# Design review of an antibody Fv against a bacterial DUF86 domain-containing protein

The surface this antibody Fv covered on its target, a bacterial DUF86 domain-containing protein, was made of helices and their adjoining loops. It included a polar stretch rich in glutamine, a hydrophobic patch of leucine, alanine and proline, and a helix bearing several acidic side chains. Every structure and binding outcome here was computed, and none was measured.

Target sequence: MPRDEAALLDAARFAQNIQDLMQGIDRHHFNSDLRTQSAILYQLTVLGEAVKRLSMEFRQRHLEIEWKAIAGLRDKVTHQYDQVDLDIVWETVQRDIPDFLEKLAPLLPPNPS

Starting design: VH: QVQLQESGPGLVKPSETLSLTCTVSGFPISIYYIHWVRQAPGKGLEWLGVILYKGKATYNTPFTSRLTISVDTSKNQFSLKLSSVTAADTAVYYCARGFGMRMDHWGQGTLVTVSS VL: EIVLTQSPDFQSVTPKEKVTITCRASQSIEKLLHWYQQKPDQSPKLLIKHASSLQSGIPSRFSGSGSGTDFTLTINSLEAEDAATYYCQQYGSGLTTFGQGTKLEIK

Here is the predicted structure of the unmutated complex.
């Protein structure tokens, strides 16, 4: 399996994990649920690591995706001194993750087995 | 070519279970939500619930006791079961593909009539 | 839980004119709102995502604006094919709901 394909599938899986973790959770519950918050932050971290494993050639062929922005999502949700901004996490989960998956979808195998 | 197609009986008797299938093709189902939405004749859109590919389903609050949404990944099929139906459940039922809650492709819909 | 109220419920409109449809949320949903178009006897079609971003393939005469509780769909220079029912949809609290719809008919 090519390394770019493996990294791409990992990125999709980590983005999907974020959606699974948030499914059925309202904003007030999320704001008080440290376990879910911590799990989301971990998935954002490994998503960024998967994106960084993509070759420069692959990323240059697919400039419709803002690869640096995706790799930086974990940092985006953090204020100075590593404080997490839960409003930005909520926006990231509700907007940025689905938008990333939309742009990623044409690059994925149609029916992974 | 993205396709979603609803199918099932067009007529269901009161108190019985409405059962529908959404067959999908042309996209990698593992990264999408599949939503069910209905529309009573002459009325607006009503969201019923959503499921991810191996994830759990989430249901709109009024339907939590009567609605089951499921998936058979070996057949690329999603199912909806609505128990204890009444005439108020008469509607066109849609399945739709979503990136999160944004539904970018919809099936053509199937009318289900609840009548004696 | 979050109720979306659209205005008006129905409007007769004239081609080439500007049409404005509103959607009001019962509590703030920031920009987590989408707009859909449903022509008679057709499935809904996504128009506007995230309150203001035009979906690919949708004519530029459609635009969306707003944040918080008040949102607007605007059709600049209406075409006859825009006769349809328009729905807003929110996902600001974890579940999603639709507005009741606004039906546009051509005079």
């Amino acid at each position: 399996m090519p390394r770019d394909e493996a990294a791409l599938l990992d990125a999709a899986r980590f983005a999907q994990n974020i959606q699974d973790l948030m499914q059925g959770i309202d904003r007030h519950h999320f704001n008080s649920d440290l376990r879910t918050q911590s799990a989301i932050l971990y998935q954002l971290t490994v998503l960024g690591e998967a994106v960084k494993r993509l070759s420069m050639e692959f990323r240059q062929r697919h400039l419709e995706i803002e690869w640096k922005a995706i790799a930086g999502l974990r940092d985006k949700v953090t204020h100075q001194y590593d404080q997490v901004d839960l409003d930005i996490v909520w926006e990231t989960v509700q907007r940025d993750i689905p938008d990333f998956l939309e742009k990623l979808a044409p690059l994925l195998p149609p029916n992974p087995s | 070519q993205v396709q979603l197609q609803e199918s099932g009986p067009g007529l269901v008797k009161p108190s019985e279970t409405l059962s529908l299938t959404c067959t999908v093709s042309g996209f990698p189902i593992s990264i999408y939500y599949i939503h069910w939405v209905r529309q009573a004749p002459g009325k607006g859109l009503e969201w019923l619930g959503v499921i991810l590919y191996k994830g759990k389903a989430t249901y709109n609050t009024p339907f939590t006791s009567r609605l089951t949404i499921s998936v058979d990944t070996s057949k690329n099929q999603f199912s909806l079961k609505l128990s204890s139906v009444t005439a108020a459940d008469t509607a066109v039922y849609y399945c739709a593909r979503g990136f999160g809650m944004r539904m970018d492709h919809w099936g053509q819909g199937t009318l289900v009539t609840v009548s004696s | 839980e979050i109720v979306l109220t659209q205005s008006p419920d129905f409007q007769s409109v004239t081609p080439k004119e500007k049409v404005t449809i509103t959607c009001r949320a019962s509590q703030s949903i920031e920009k987590l709102l989408h707009w859909y178009q449903q022509k008679p006897d057709q499935s809904p079609k996504l128009l506007i995502k995230h309150a203001s971003s035009l979906q690919s393939g949708i004519p530029s005469r459609f635009s969306g604006s707003g944040s918080g509780t008040d949102f607007t769909l605007t059709i600049n220079s209406l075409e006859a094919e825009d006769a349809a029912t328009y729905y807003c949809q929110q996902y600001g609290s974890g579940l999603t709901t639709f507005g009741q719809g606004t039906k546009l008919e051509i005079k």

Binder residues are marked HC (heavy chain) or LC (light chain), and unmarked residues belong to the target. Numbering is sequential along each chain and follows no antibody scheme. Each variant was made from, and compared with, the best design so far, called the incumbent.

## The light chain loops

LC G94M produced weaker predicted binding. In CDR-L3, the glycine had grazed Ile25, Asp26 and Trp90, whereas methionine rested against Gly24. HC Pro28 lost its contact with Pro110, and HC Gly100 its backbone hydrogen bond to Gln19, suggesting that the added bulk disturbed the fit elsewhere.

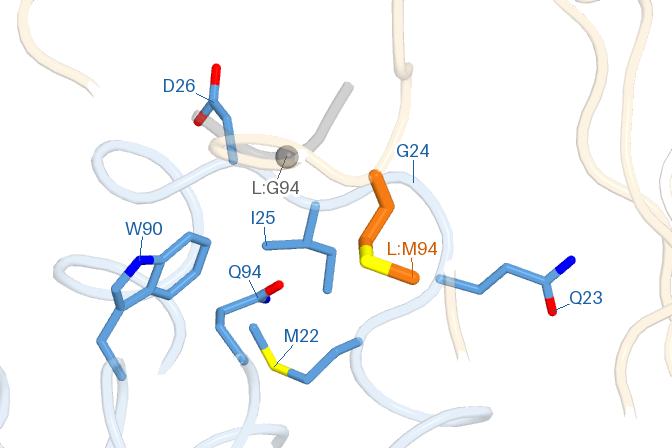
LC G94M near target Gly24, Ile25, Asp26 and Trp90, with the old side chain gray, the new one orange and target residues blue. These views use one predicted model apiece and draw its polar contacts as dashes; the text goes by what most predictions agree on, which may be fewer bonds.

With LC H50K + LC Y91L, modelled binding was far down against the incumbent. The CDR-L2 histidine had lain against Arg95 and hydrogen-bonded to Asp99, while the CDR-L3 tyrosine had met Gln94. The variant could not be placed reliably on the target, and neither replacement could be blamed alone.

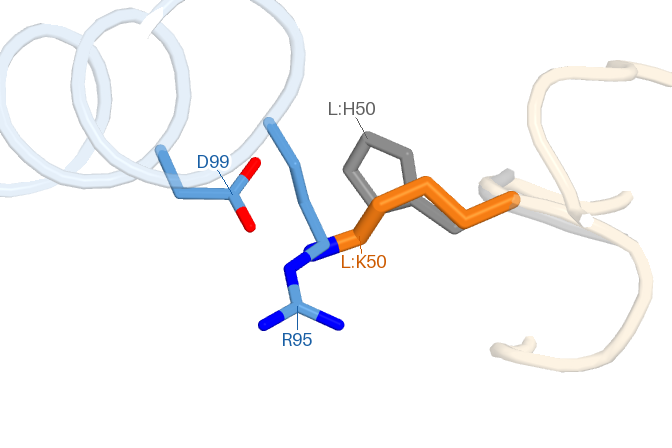
LC H50K, laid onto the incumbent's pose, beside target Arg95 and Asp99.

For LC L32I + LC H50E, the computed verdict was a greatly impaired binder. No dependable binding pose emerged. Glutamate may have been repelled by Asp99, the histidine's former partner, and the branching of isoleucine may have fitted Gln94 less well than the CDR-L1 leucine had.

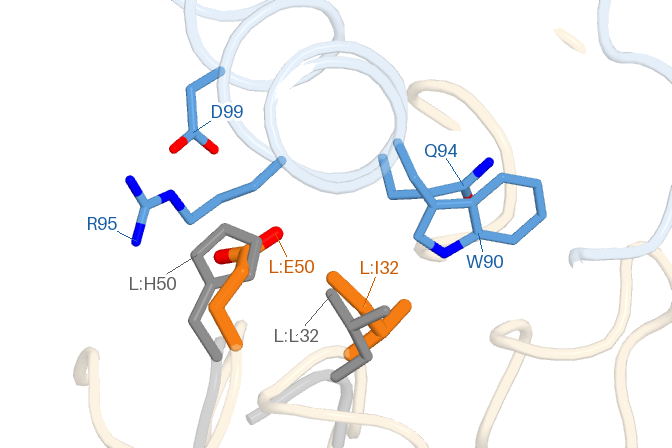
LC L32I + LC H50E with target Trp90, Gln94, Arg95 and Asp99.

LC L32S + LC H50W left predicted binding essentially unaltered. Serine only skimmed Trp90 and Gln94, while tryptophan gave up the Asp99 hydrogen bond and spread across Gln94, Arg95 and Pro98. The large ring may have made up for the missing leucine, although heavy chain contacts also changed. The incumbent stayed.

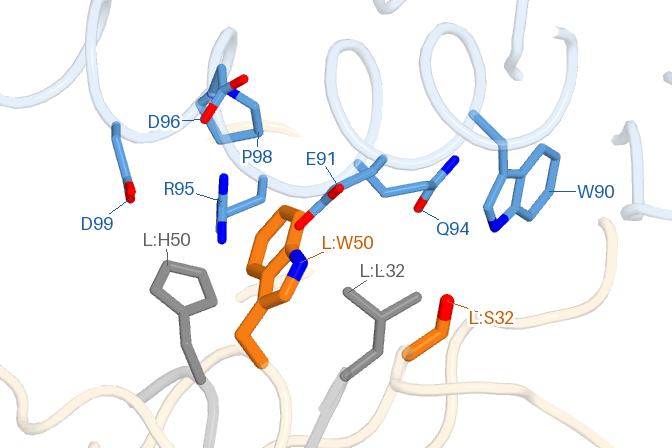
LC L32S + LC H50W with target Trp90, Gln94, Arg95, Pro98 and Asp99.

## The heavy chain loops and their light chain neighbours

With HC S30N + LC Y91Q, modelled binding was about flat, and the pair was not kept. In CDR-H1, asparagine lacked the serine's backbone hydrogen bond to Gln16. The new glutamine hydrogen-bonded to Gln94 where tyrosine had packed, and LC His50 lost its bond to Asp99. These changes apparently offset one another.

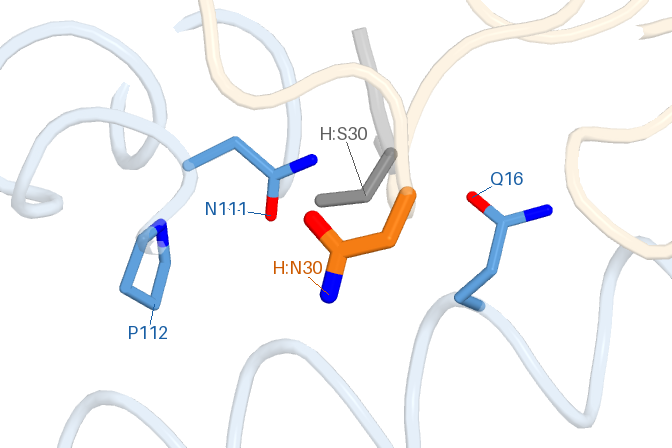
HC S30N near target Gln16, Asn111 and Pro112.

HC S30N + HC M103F was predicted to be an impaired binder. The Gln16 bond again disappeared, as did the contact between HC Pro28 and Pro110. Neither residue at HC position 103 touched the target steadily. Phenylalanine might have altered CDR-H3 from within, but the contacts did not settle the cause.

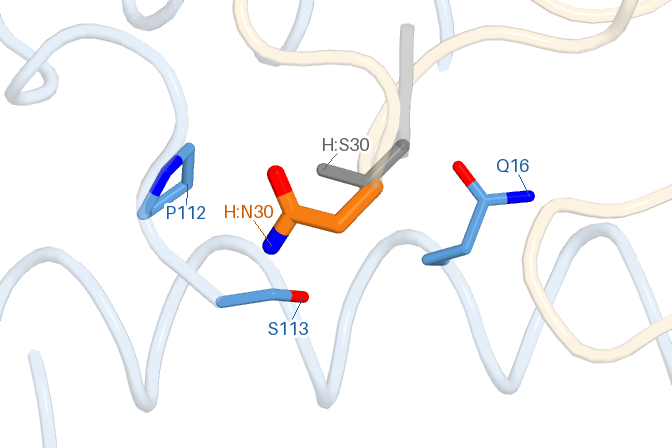
HC S30N near target Gln16, Pro112 and Ser113.

What HC R102T produced was much weaker predicted binding. The CDR-H3 arginine had formed salt bridges with Asp99 and Glu102, and with threonine no trustworthy complex was obtained. A short, neutral side chain presumably lacked both the reach and the charge for this acidic pair.

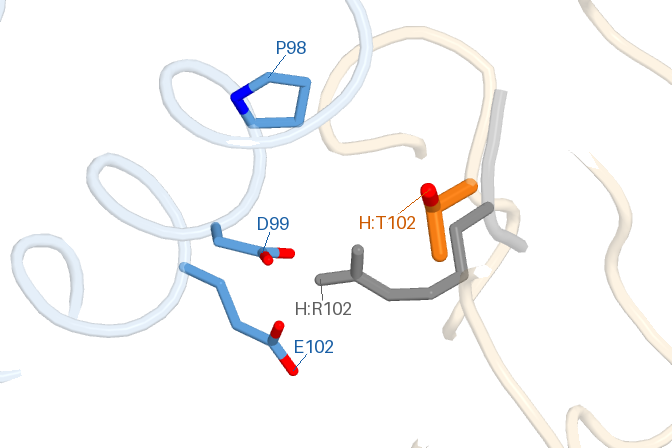
HC R102T facing target Pro98, Asp99 and Glu102.

HC K56S + LC K49Y sent computed binding far below the incumbent's. The CDR-H2 backbone hydrogen bond to Gln23 vanished, and the tyrosine in the LC framework merely brushed Asp99 where lysine had formed a salt bridge with Glu102. Removing positive charge beside the acidic helix was a plausible cause, though it was not tested alone.

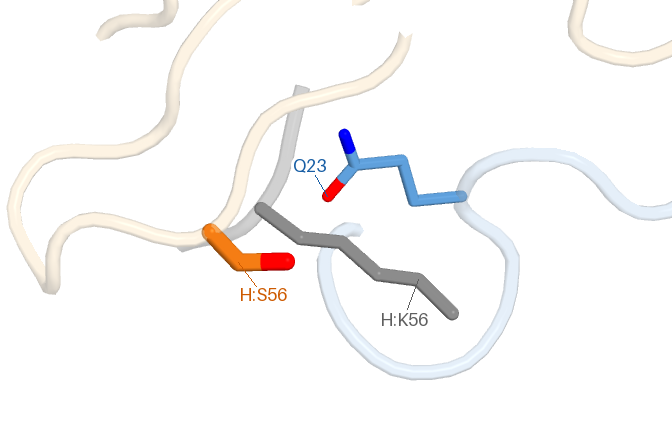
HC K56S beside target Gln23.

The predicted verdict on HC P28D was a severely impaired binder. The CDR-H1 proline had nestled against Pro110, but aspartate made only glancing contact with Leu9 and Asn111. The pose shifted, and contacts with Gln19, Gln23 and Gln94 were lost. A carboxylate probably suited this nonpolar edge poorly, and the loop may also have needed proline's rigidity.

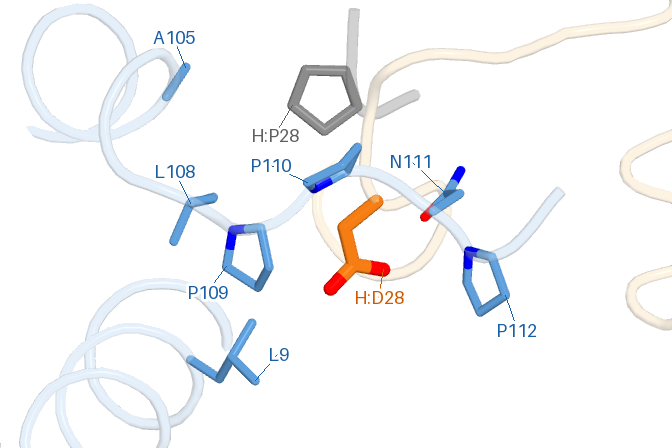
HC P28D among target Leu9, Leu108, Pro110 and Asn111.

HC F27Y + HC I31H produced far weaker modelled binding. The phenylalanine had hardly reached the target, whereas the isoleucine had sat against Gln16, Leu101, Ala105 and Leu108. A polar ring on that largely hydrophobic patch seemed the likelier problem, but the variant's placement was too uncertain to confirm it.

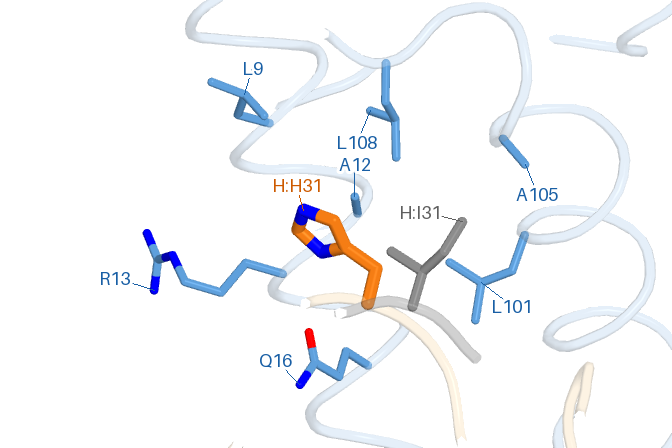
HC I31H with target Gln16, Leu101, Ala105 and Leu108.

## Around target Asp20 and Gln23

With HC S30A + HC Y33H, predicted binding was up against the incumbent. The CDR-H1 tyrosine had hydrogen-bonded to the backbone of Gln19. Histidine still leaned on Gln19 but bonded to Gln16 and Asp20, while alanine lost the serine's bond to Gln16. The compact ring, able to donate and accept hydrogen bonds, plausibly matched this polar stretch better. Heavy chain packing also extended to Ala12 and increased at Pro98 and Leu108, though some light chain contacts lapsed. Both replacements were carried forward.

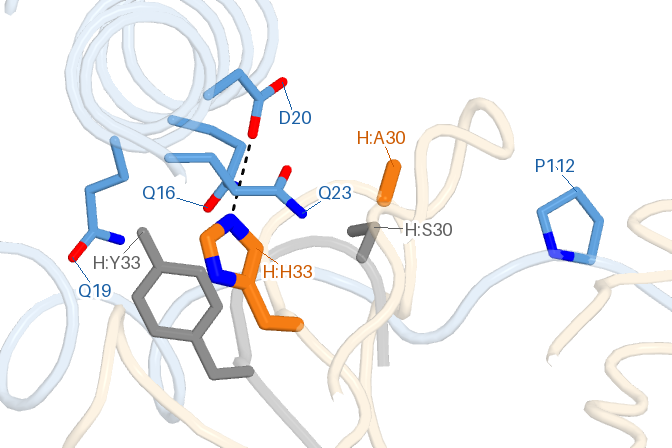
HC S30A + HC Y33H with target Gln16, Gln19, Asp20 and Gln23.

For HC A30S + HC L52N + LC Q55H, the computed verdict was an improved binder. Serine, like alanine, scarcely met Gln16. In CDR-H2, asparagine kept the leucine's contact with Asp20 and released Gln23, against which HC His33 and HC Lys56 now settled. The LC histidine retained the glutamine's hydrogen bond to Glu102 and added packing there. Greater polarity near Asp20 or a closer fit around Glu102 could have helped. This variant became the incumbent.

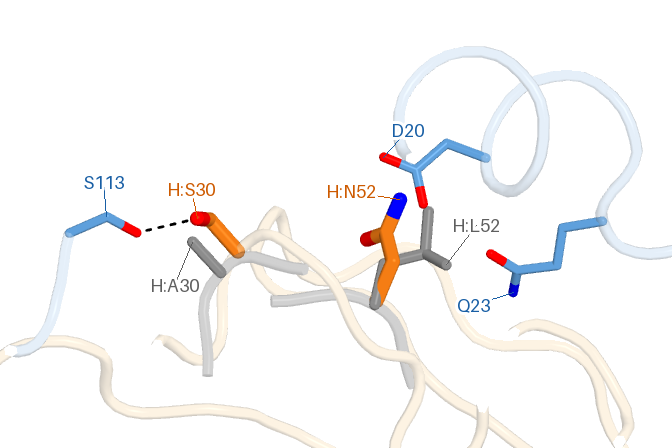
HC A30S + HC L52N with target Asp20, Gln23 and Ser113.

HC N52K + LC H50M produced much weaker predicted binding. Lysine gained a salt bridge with Asp20, but it also pressed on Gln16, to which HC His33 lost its hydrogen bond. Methionine preserved packing against Gln94 and Arg95 without the bond that LC His50 by then made to Glu91, and HC Asp104 came close to the like-charged Glu102. These costs seemed to outweigh the new charge pair.

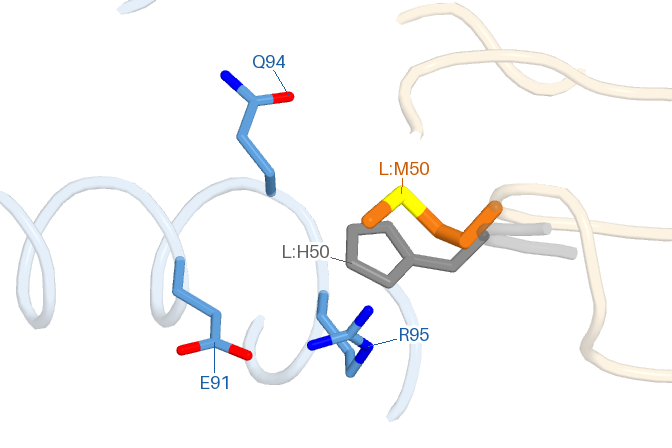
LC H50M beside target Glu91, Gln94 and Arg95.

HC Y53K raised modelled binding above the incumbent's. The CDR-H2 tyrosine had only grazed Asp20, and lysine formed a salt bridge with it. HC Asn52 gained a hydrogen bond to Gln23, and HC Ile31 gained contact with Leu101 and Ala105. From this position, a positive charge could apparently reach Asp20 without disrupting its neighbours. The replacement was kept.

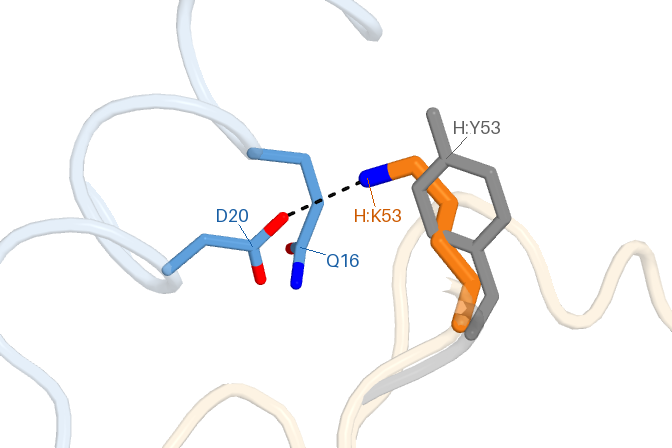
HC Y53K facing target Gln16 and Asp20.

HC N52Y + HC T58N + LC H50W was computed to be an impaired binder. Both replaced HC residues lost their hydrogen bonds to Gln23, as did the backbone of HC Lys56, and the new tyrosine offered only packing. Tryptophan covered Glu91 without bonding to it. Since LC H50W had been tolerated in another combination, the broken Gln23 network was the more likely cause.

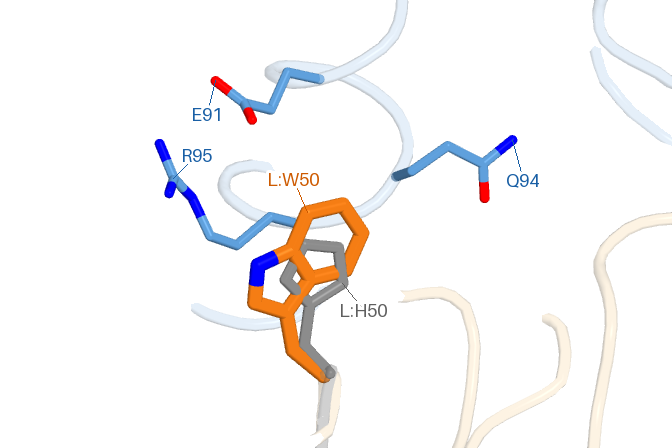
LC H50W against target Glu91, Gln94 and Arg95.

## The hydrophobic patch and the acidic helix

HC I31L + LC L32P + LC Y91F produced weaker predicted binding. The HC leucine held Ala12 and Leu108 but missed Leu101 and Ala105. Proline withdrew from Trp90 and Gln94, and nearby light chain hydrogen bonds to Trp90 and Glu91 disappeared. Phenylalanine's firmer contact with Gln94 apparently did not compensate.

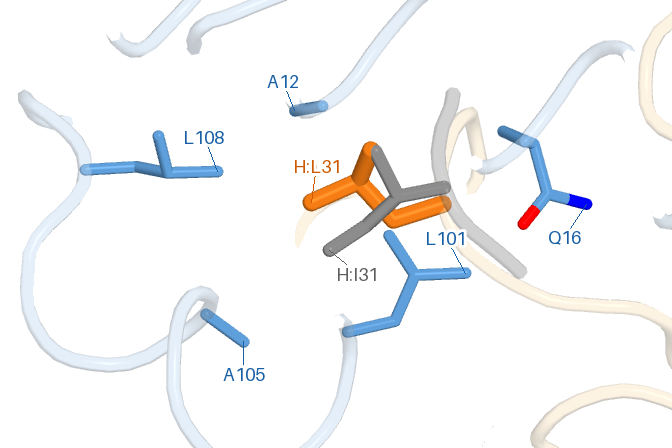
HC I31L with target Ala12, Leu101, Ala105 and Leu108.

With HC R102K + LC S93A + LC G94P, computed binding was sharply down. Lysine preserved the arginine's salt bridges and its Pro98 contact. Alanine left Asp26, and proline pressed against Gly24, Ile25 and Asp26, which glycine had only skimmed. Elsewhere, the salt bridge from HC Lys53 to Asp20 broke, along with light chain bonds to Trp90 and Glu91. Crowding at CDR-L3 would fit the earlier methionine result, but the effects could not be separated.

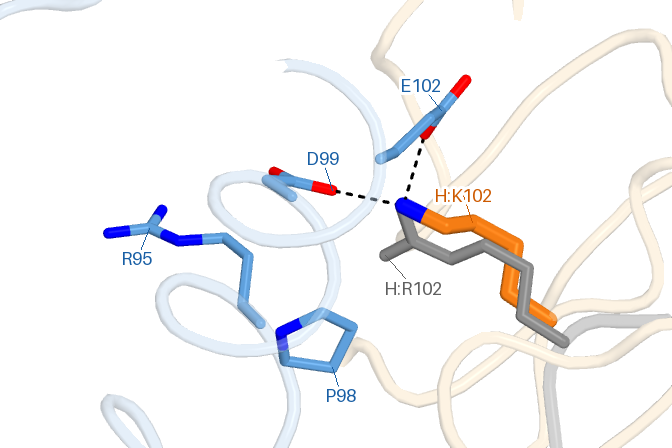
HC R102K with target Arg95, Pro98, Asp99 and Glu102.

The predicted verdict on HC I31F was a roughly equivalent binder. Phenylalanine kept the isoleucine's contacts with Ala12 and Leu108 and exchanged Leu101 and Ala105 for Leu9 and Arg13. One set of packing contacts seemed about as useful as the other, and the incumbent remained.

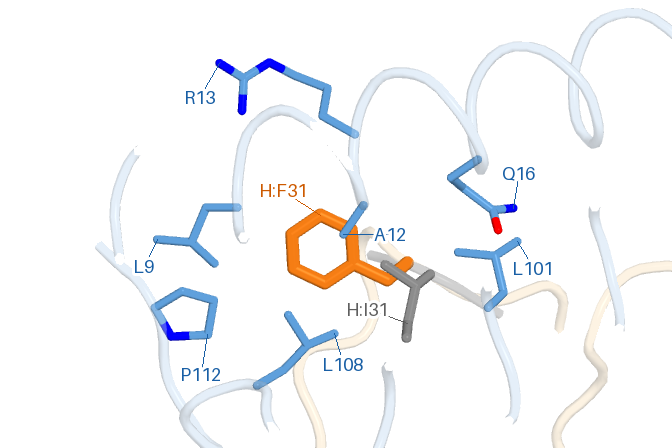
HC I31F among target Leu9, Ala12, Arg13 and Leu108.

## The whole interface

The best design overall differed from the start by HC Y33H + HC L52N + HC Y53K + LC Q55H, with HC position 30 back at serine. Its predicted binding was far better than the starting design's, and its interface was modelled with confidence.

Final design: VH: QVQLQESGPGLVKPSETLSLTCTVSGFPISIYHIHWVRQAPGKGLEWLGVINKKGKATYNTPFTSRLTISVDTSKNQFSLKLSSVTAADTAVYYCARGFGMRMDHWGQGTLVTVSS VL: EIVLTQSPDFQSVTPKEKVTITCRASQSIEKLLHWYQQKPDQSPKLLIKHASSLHSGIPSRFSGSGSGTDFTLTINSLEAEDAATYYCQQYGSGLTTFGQGTKLEIK

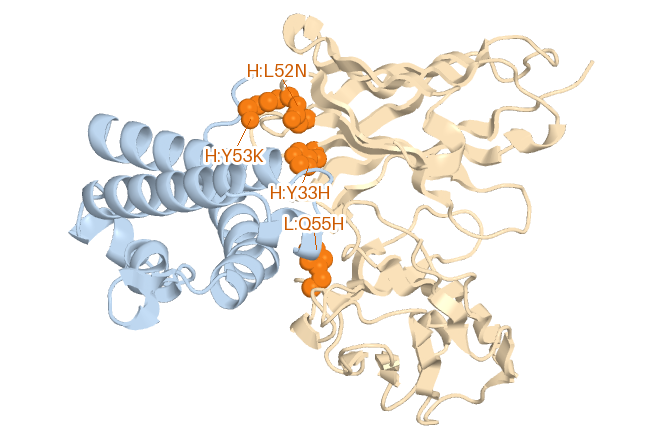
The final complex, with the target pale blue, the binder pale orange and side chains that differ from the start as orange spheres.

The predictions favored positive charge opposite the target's acids: HC Arg102 at Asp99 and Glu102, and HC Lys53 at Asp20, each supported by a single replacement. LC Lys49 and LC His55 also engaged Glu102, though they were tested only in combinations. Along Gln16, Asp20 and Gln23, the favored arrangement was a network of compact polar side chains, HC His33, HC Asn52 and HC Thr58, joined by the backbone of HC Lys56.

On the hydrophobic patch, the models favored HC Pro28 and a substantial nonpolar residue at HC position 31, either isoleucine or phenylalanine. HC Phe99 covered Pro98, Leu101, Glu102 and Ala105 but was never varied. LC Glu30, also unvaried, paired with Arg27, while LC Leu32 and LC His50 covered the stretch from Trp90 to Arg95, where serine with tryptophan had served about as well in the starting design.

The predictions argued most directly against aspartate at HC position 28, a short neutral residue at HC position 102, and added bulk in place of LC Gly94. They also tended to disfavor variants that gained a local contact, even a salt bridge, while giving up established polar bonds to Gln16, Asp20 or Gln23 together with the bond to Glu91.